Nanobody design against a DUF2218 domain protein

The target is a DUF2218 domain-containing protein from Myxococcota, possibly just one domain of it. Its site is mostly helical, with many acidic side chains around a few nonpolar ones.

Target sequence: MQQAIIRYAGSYRYDHRAALDRALAVAREQIDLEDDLATLGGGWMRCFVMRGTTVTIELAIPAVAELRFAAAEVFETLSRTAIDGLVEGKIGEQYVDYYPAGADD

Starting nanobody: QVQLVESGGGLVQAGGSLRLSCAASGAISIVRYWTWFRQAPGKEREFVAAVSARTPFTTYLPSVKGRFTISRDNAKNTVYLQMSSLKPEDTAVYYCGGLRLGSGNYGDEASYWGQGTQVTVSS

The predicted pose of the binder on its target:
């Protein structure tokens, strides 16, 4: 393994399914992940599993700046309108990123 | 090629404020994230802040979050770093950087760099 891997895991819950769908649509529109990110662009929908009003995330990417910023953009977008939840990023056993649900703005 | 020129550094007392500017020119449409880094004498360069070129997304080094604000003015092709509540440990040369996607840069690197501007915070 030539470079560190950051692993994101967690979930966000929304008030209703339409709110979840809108949050995902906004995230996708703002960040065209298919062509810009090898890990996210080719299969990002498979890393986001929707059940009811909850999206569950399991994503692993190389810990390079452009991919971490793109992931941060996605999680900040999702967290903005979520009513509950958290996504955390780890390199090995060390937590390095934290994206709690935040309903401000 | 992207050219970046920083300005606005200087000497300021602890608790003071300073705004850094970064004028960007050239093929700037390929830059996805604008960044600020800093390097104190004898220390490794460290990431300070980034802003997306396309969206309002920003992110910060935890030790400066709440004190520093990165922003951009697309009409002027300029990136700003507003620094408040400055501390002696913020003393460093501040570099403006640009990241393009697909470059494979690590967190303390950028695809394009400016020359740097010195910020000195006295106690």
């Amino acid at each position: 393994m030539q470079q560190a891997i950051i692993r994101y895991a967690g979930s966000y819950r929304y008030d209703h399914r339409a709110a979840l769908d809108r949050a995902l649509a906004v995230a996708r529109e703002q960040i065209d992940l298919e062509d810009d990110l090898a890990t996210l662009g080719g299969g990002w929908m498979r890393c986001f599993v929707m059940r009811g009003t909850t999206v569950t995330i399991e994503l692993a990417i190389p810990a390079v700046a452009e991919l971490r910023f793109a992931a941060a953009e996605v999680f900040e977008t999702l967290s903005r309108t979520a009513i509950d939840g958290l996504v955390e990023g780890k390199i090995g056993e060390q937590y390095v990123d934290y994206y709690p649900a935040g309903a401000d703005d | 090629q992207v050219q970046l020129v920083e300005s606005g550094g200087g000497l300021v007392q602890a608790g003071g404020s300073l705004r850094l500017s970064c004028a960007a020119s050239g093929a700037i449409s390929i830059v996805r994230y604008w960044t600020w880094f800093r390097q104190a004498p004898g220390k490794e360069r460290e990431f300070v802040a980034a802003v997306s070129a396309r969206t309002p997304f920003t992110t910060y080094l935890p030790s400066v979050k709440g004190r520093f604000t990165i922003s951009r003015d697309n009409a002027k092709n300029t990136v700003y770093l507003q620094m408040s509540s400055l501390k002696p440990e913020d003393t460093a040369v501040y570099y403006c950087g640009g990241l393009r996607l697909g470059s494979g840069n690590y967190g303390d690197e950028a695809s394009y760099w400016g020359q740097g501007t010195q910020v000195t915070v006295s106690s």

Residues are numbered sequentially along each chain, not by an antibody scheme. All structures and outcomes here come from computation, not measurement. Each variant swaps binder residues in the current lead, the best design so far, and is compared with it.

Problem: Briefly, what does Y33F/F57H/N105W do to binding?

Solution: It impairs predicted binding. In the starting design, CDR1's Tyr33 rests on target Phe69 and hydrogen-bonds to target Glu73 and the Ala70 backbone, bonds that phenylalanine's ring cannot make. CDR2's Phe57 lies against target Ala72, Glu73 and Glu76, while CDR3's Asn105 pairs backbones with target Ala65. The variant has no reliable pose, so blame cannot be assigned.

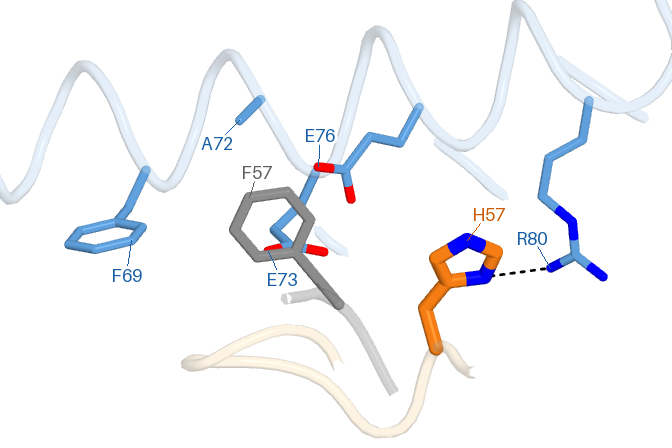
F57H near target Phe69, Ala72, Glu73, Glu76 and Arg80, with the old side chain gray, the new one orange and target residues blue. Each close-up shows one of several predicted models, with close polar atoms joined by dashes; a bond that most other predictions lack is treated as absent in the text.

Problem: What happens to binding when the nanobody carries F57L/G107F?

Solution: It probably deteriorates. Leucine replaces the flat ring that covers the target helix, and CDR3's Gly107, which only grazes target Ala65, becomes bulky. The pose is uncertain; lost packing and a stiffer loop are both possible causes.

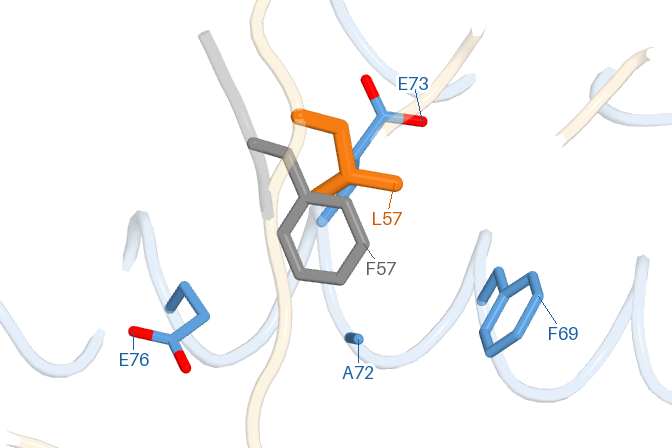
F57L beside target Phe69, Ala72, Glu73 and Glu76.

Problem: Does T55R/N105Y hurt binding?

Solution: Yes, it is predicted to. CDR2's Thr55 hydrogen-bonds to target Glu73. Arginine offers a complementary charge but may be too long for that spot, and tyrosine adds bulk at Asn105's backbone contact. No dependable pose settles which matters.

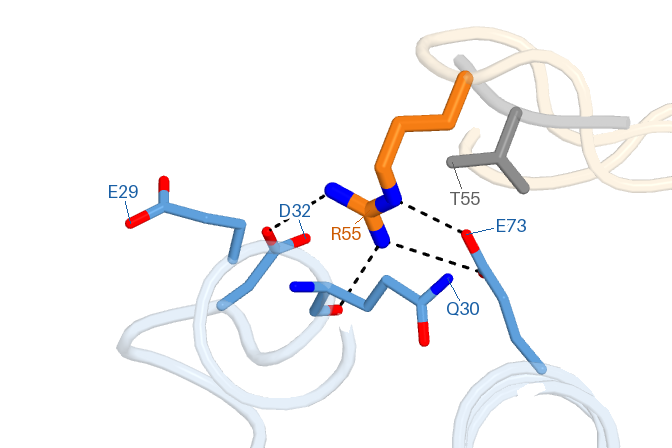
T55R near target Glu29, Gln30, Asp32 and Glu73.

Problem: Would S52R/L101Y/Y106S bind less well than the current lead?

Solution: Yes, less well in the prediction. Binder Ser52 and Leu101, just brushing target Glu73 and Glu66 respectively, both grow, while CDR3's Tyr106 gives up the ring that rests on target Val64. The variant cannot be placed with confidence.

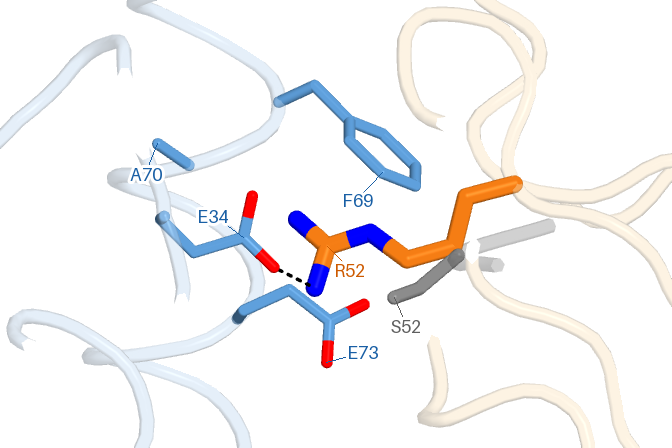
S52R with target Glu34, Phe69, Ala70 and Glu73.

Problem: True or false: G102K/G104Y/E109D binds less tightly than the current lead.

Solution: False; it is predicted to bind more tightly and becomes the lead. Two CDR3 glycines that hardly met the target gain side chains: Lys102 lies against target Asp36, and Tyr104 against target Glu66 and Leu67. Binder Asp109, like the glutamate before it, has no lasting contact. The pose shifts, bringing binder Thr35 onto target Phe69 and taking binder Tyr106 off target Val64. Added surface and positive charge plausibly suit this acidic patch.

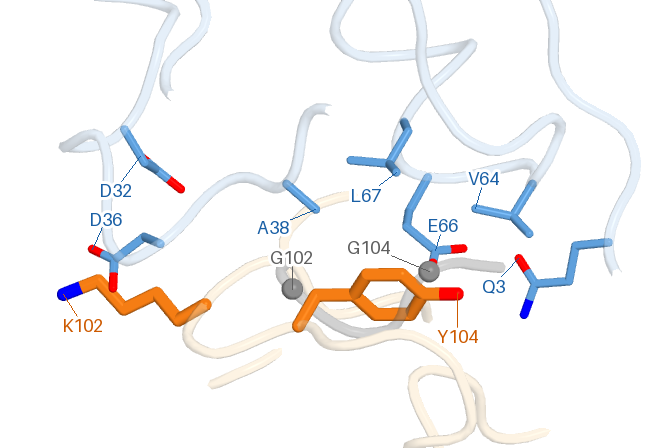
G104Y/G102K near target Asp32, Asp36, Val64, Glu66 and Leu67, with the old binder overlaid on the new pose.

Problem: Does R54P/Y104N bring about stronger binding?

Solution: No, predicted binding weakens sharply. Asparagine removes the ring newly laid on target Glu66 and Leu67. In CDR2, proline constrains the backbone and removes Arg54's charge from the edge of target Gln30 and Asp32. Either could matter, and the resulting pose is unclear.

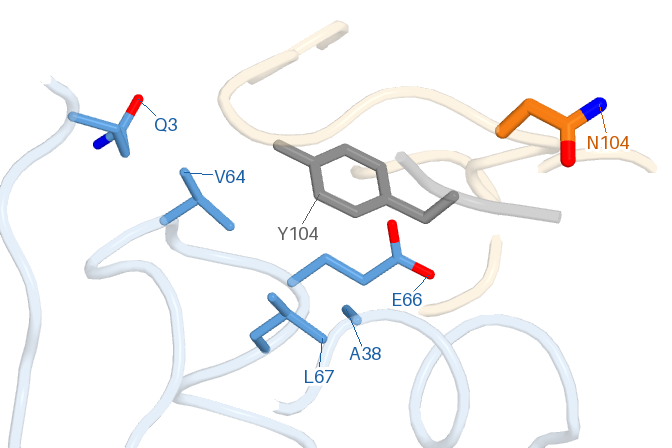
Y104N among target Gln3, Ala38, Val64, Glu66 and Leu67.

Problem: In short, how does R54Y/Y106I affect binding?

Solution: It greatly impairs modelled binding, leaving no trustworthy pose. Binder Arg54 only skims the target, as does binder Tyr106 at target Gln3, so contacts explain little. Losing a positive charge near acidic residues may contribute.

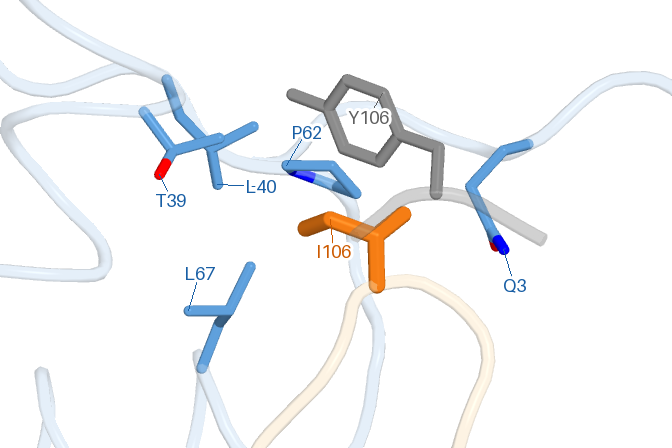
Y106I near target Gln3, Thr39, Leu40, Pro62 and Leu67.

Problem: What becomes of binding with T35Y/R54L/F57Y?

Solution: It probably deteriorates a great deal. Binder Thr35 already touches target Phe69, so tyrosine could crowd it. The binder also loses Arg54's charge and gains a hydroxyl on Phe57's ring. Without a settled pose, these effects cannot be separated.

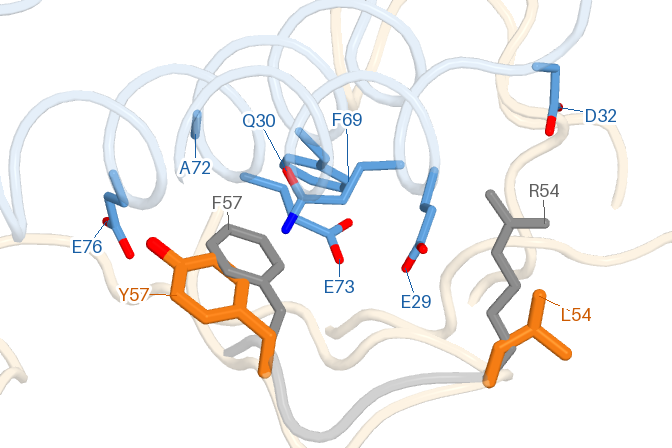
F57Y/R54L overlaid on the earlier pose, near target Gln30, Asp32, Phe69, Ala72, Glu73 and Glu76.

Problem: Does L99I/A110S harm binding?

Solution: No, it helps greatly in the prediction, and this variant takes the lead. In CDR3, Ile99 keeps leucine's packing on target Glu66 and Phe69 but leaves Ala65, while Ser110 loses alanine's faint touch on target Glu66. As the pose shifts, CDR1's Arg32 trades its salt bridge to target Glu73 for bridges to Asp36 and Glu66. Binder Thr35 and Leu101 lose their packing. The benefit may come from reseating the binder among the acidic residues.

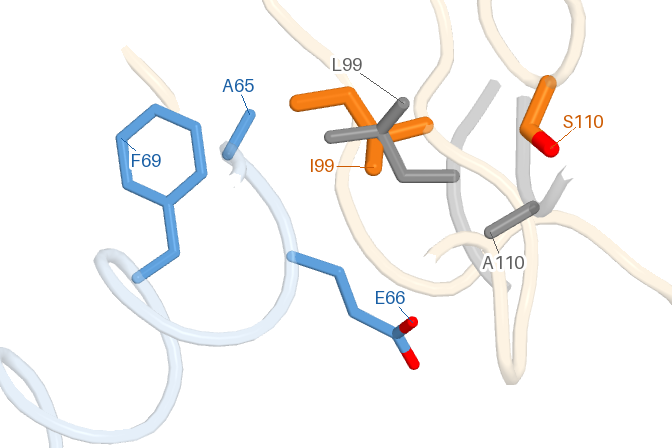
L99I/A110S beside target Ala65, Glu66 and Phe69.

Problem: Would K102G/Y104G bind less well than the current lead?

Solution: Yes, it is expected to. In the lead, binder Lys102 now forms salt bridges with target Asp35 and Asp36, and binder Tyr104 hydrogen-bonds to target Asp36 and packs against it, Glu66 and Leu67. The restored glycines offer only backbone hydrogen bonds to target Glu66. This supports the value of the two side chains as a pair.

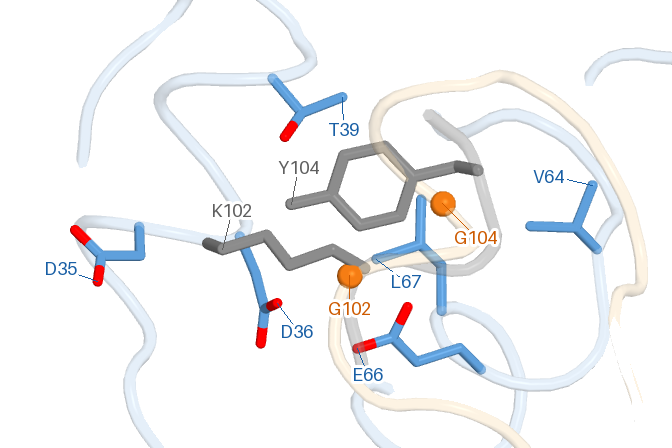
Y104G/K102G with target Asp35, Asp36, Thr39, Val64, Glu66 and Leu67.

Problem: True or false: R54S/S103Y binds less tightly than the current lead.

Solution: True, far less tightly by prediction, and with no clear pose. Binder Arg54 now has a salt bridge to target Asp32, which serine cannot form. CDR3's Ser103 hydrogen-bonds to target Glu66 through both backbone and side chain, a close fit that tyrosine probably cannot copy.

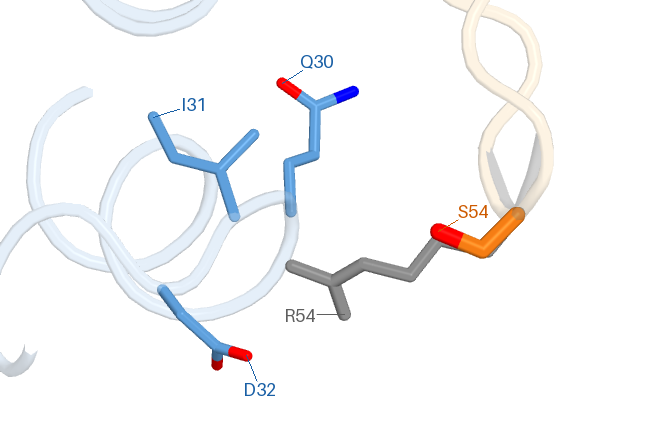
R54S overlaid on the earlier pose, by target Gln30, Ile31 and Asp32.

Problem: Does A50P/R100Y strengthen binding?

Solution: No, computed binding falls steeply. Ala50, at the base of CDR2, touches target Phe69, and proline could distort the strand there. CDR3's Arg100 only grazes target Glu66, but tyrosine removes another positive charge. The pose is too uncertain to test either idea.

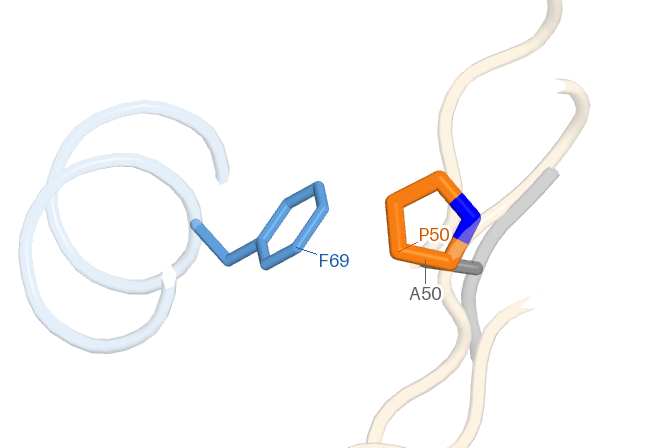
A50P overlaid on the earlier pose, next to target Phe69.

Problem: Briefly, what does P56D/L101K do to binding?

Solution: It improves predicted binding, so both swaps join the lead. CDR2 position 56 has no stable target contact either way, and CDR3's Lys101 merely brushes target Glu66, as leucine did. The changes lie elsewhere: binder Phe57 gains packing on target Phe69 and Glu76, and binder Lys102 hydrogen-bonds to target Thr39, while binder Thr55 leaves target Gln30. Removing proline may let CDR2 settle, or lysine may suit the acidic surroundings.

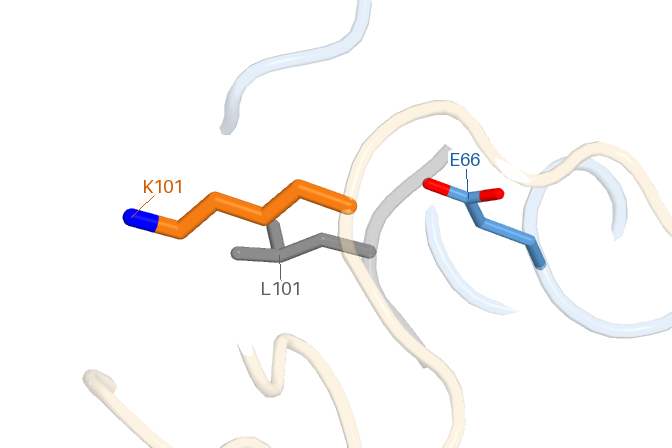
L101K near target Glu66.

Problem: What happens to binding when the nanobody carries K102Y/D108Y?

Solution: It probably deteriorates markedly. Binder Tyr102 keeps the backbone bond to target Glu66 but loses lysine's links to target Asp35 and Thr39. CDR3 position 108 leaves target Ala65, and binder Arg32 loses target Asp36. A new salt bridge from binder Lys101 to target Asp32 apparently cannot compensate.

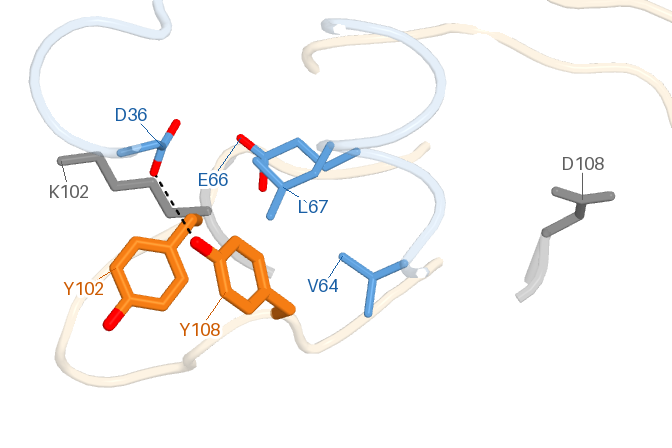
D108Y/K102Y near target Asp36, Val64, Glu66 and Leu67, with the old binder overlaid on the new pose.

Problem: Does F57Y/Y104P hurt binding?

Solution: Yes, severely in the model. Binder Tyr57 gains a hydrogen bond to target Glu76 but loses contact with Phe69. Binder Pro104 just grazes target Val64, whereas tyrosine covered Asp36, Thr39, Glu66 and Leu67. The pose shifts, and binder Lys102 parts from target Asp35 and Thr39. The loosened CDR3 is a likely cause, though not an isolated one.

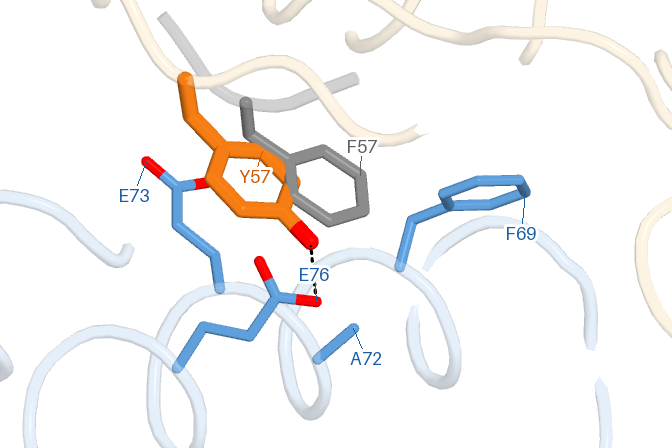
F57Y against target Phe69, Ala72, Glu73 and Glu76.

Problem: Would K102S/Y104G/N105D bind less well than the current lead?

Solution: Yes, much less well by prediction. Binder Ser102 retains only the backbone bond to target Glu66. Gly104 loses tyrosine's contacts, and binder position 105 stays clear of the target while adding negative charge. Binder Arg32 moves from target Asp36 to Asp32 and Asp35, which seemingly does not replace the lost CDR3 grip.

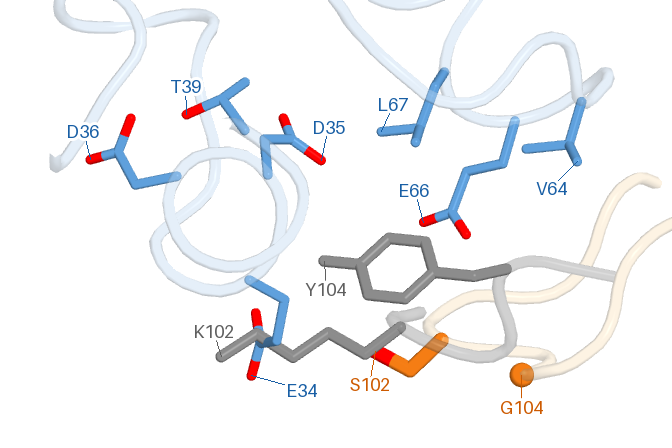
Y104G/K102S with target Glu34, Asp35, Asp36, Thr39, Val64, Glu66 and Leu67.

Problem: True or false: Y33T/K101P/S103Q binds less tightly than the current lead.

Solution: True; predicted binding is far weaker, with no credible pose. Threonine is probably too short to reproduce binder Tyr33's packing on target Glu66 and Phe69 and its bonds to Ala70 and Glu73. Proline removes binder Lys101's charge, and glutamine may overreach where binder Ser103 holds target Glu66.

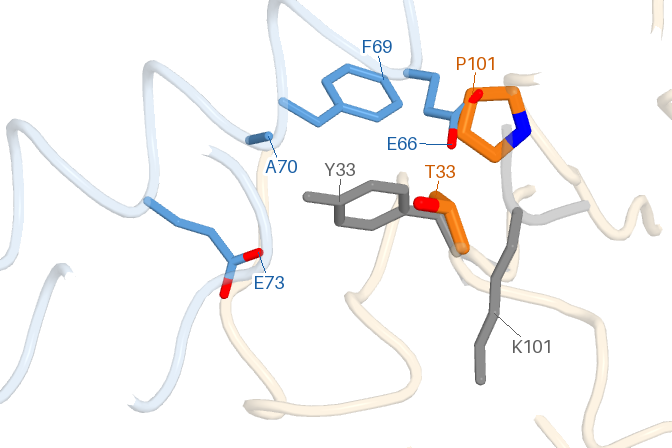
Y33T/K101P overlaid on the earlier pose, with target Glu66, Phe69, Ala70 and Glu73.

Problem: Does S52I/F57A bring about stronger binding?

Solution: No, modelled binding weakens greatly. Alanine strips away the binder ring spanning target Phe69, Ala72, Glu73 and Glu76, while isoleucine puts a greasy group where binder Ser52 skirts target Glu73. Both look unfavorable, though no reliable pose shows their effect.

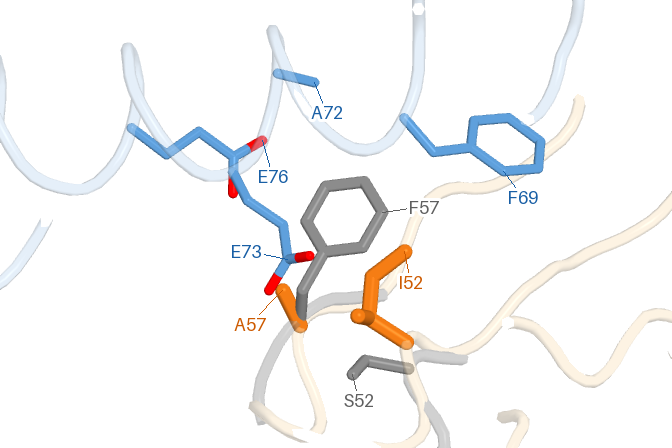
F57A/S52I overlaid on the earlier pose, by target Phe69, Ala72, Glu73 and Glu76.

Problem: In short, how does R32H/R54H/K101Y affect binding?

Solution: It strongly impairs predicted binding and leaves the pose unresolved. Binder Arg32 bridges to target Asp36 and Glu66, and binder Arg54 holds target Asp32 and the Gln30 backbone. Histidine is shorter and mostly neutral, and tyrosine removes binder Lys101's charge too, so attraction to the acidic site probably fades.

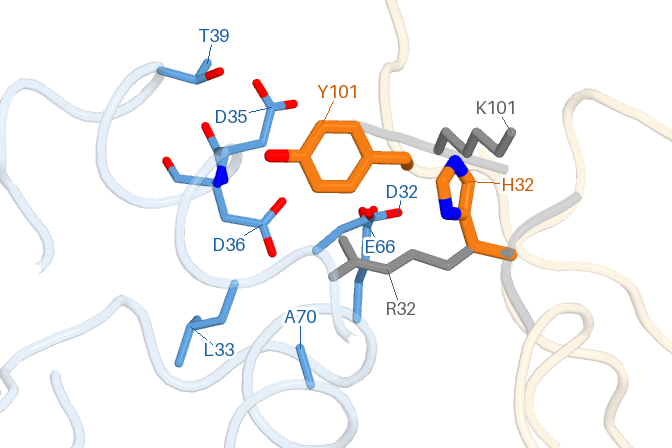
R32H/K101Y overlaid on the earlier pose, near target Asp32, Asp35, Asp36, Thr39 and Glu66.

The best design overall carries P56D/L99I/L101K/G102K/G104Y/E109D/A110S. It is predicted to bind far better than the starting nanobody, with a confidently modelled interface.

Final nanobody: QVQLVESGGGLVQAGGSLRLSCAASGAISIVRYWTWFRQAPGKEREFVAAVSARTDFTTYLPSVKGRFTISRDNAKNTVYLQMSSLKPEDTAVYYCGGIRKKSYNYGDDSSYWGQGTQVTVSS

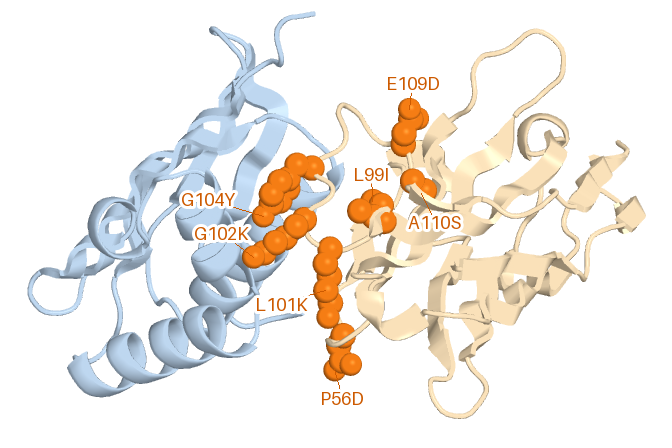
The final complex, with the target pale blue, the binder pale orange and side chains that differ from the start as orange spheres.

The predictions favor a binder that surrounds target Phe69 with nonpolar surface, here from Tyr33, framework Phe47, Ala50, Phe57, Thr59 and Ile99. They favor long, positive side chains at binder positions 32, 54 and 102, facing target Asp32, Asp35, Asp36 and Glu66. Binder tyrosines at 33 and 104 combine packing with hydrogen bonds, while small hydroxyl side chains at 55 and 103 reach target Glu73 and Glu66 respectively.

The predictions disfavor removing those charges, replacing the rings at binder positions 33, 57 and 104, or adding bulk at snug positions such as 35, 55 and 103. Every variant changes several residues together, so the evidence for any single position remains indirect.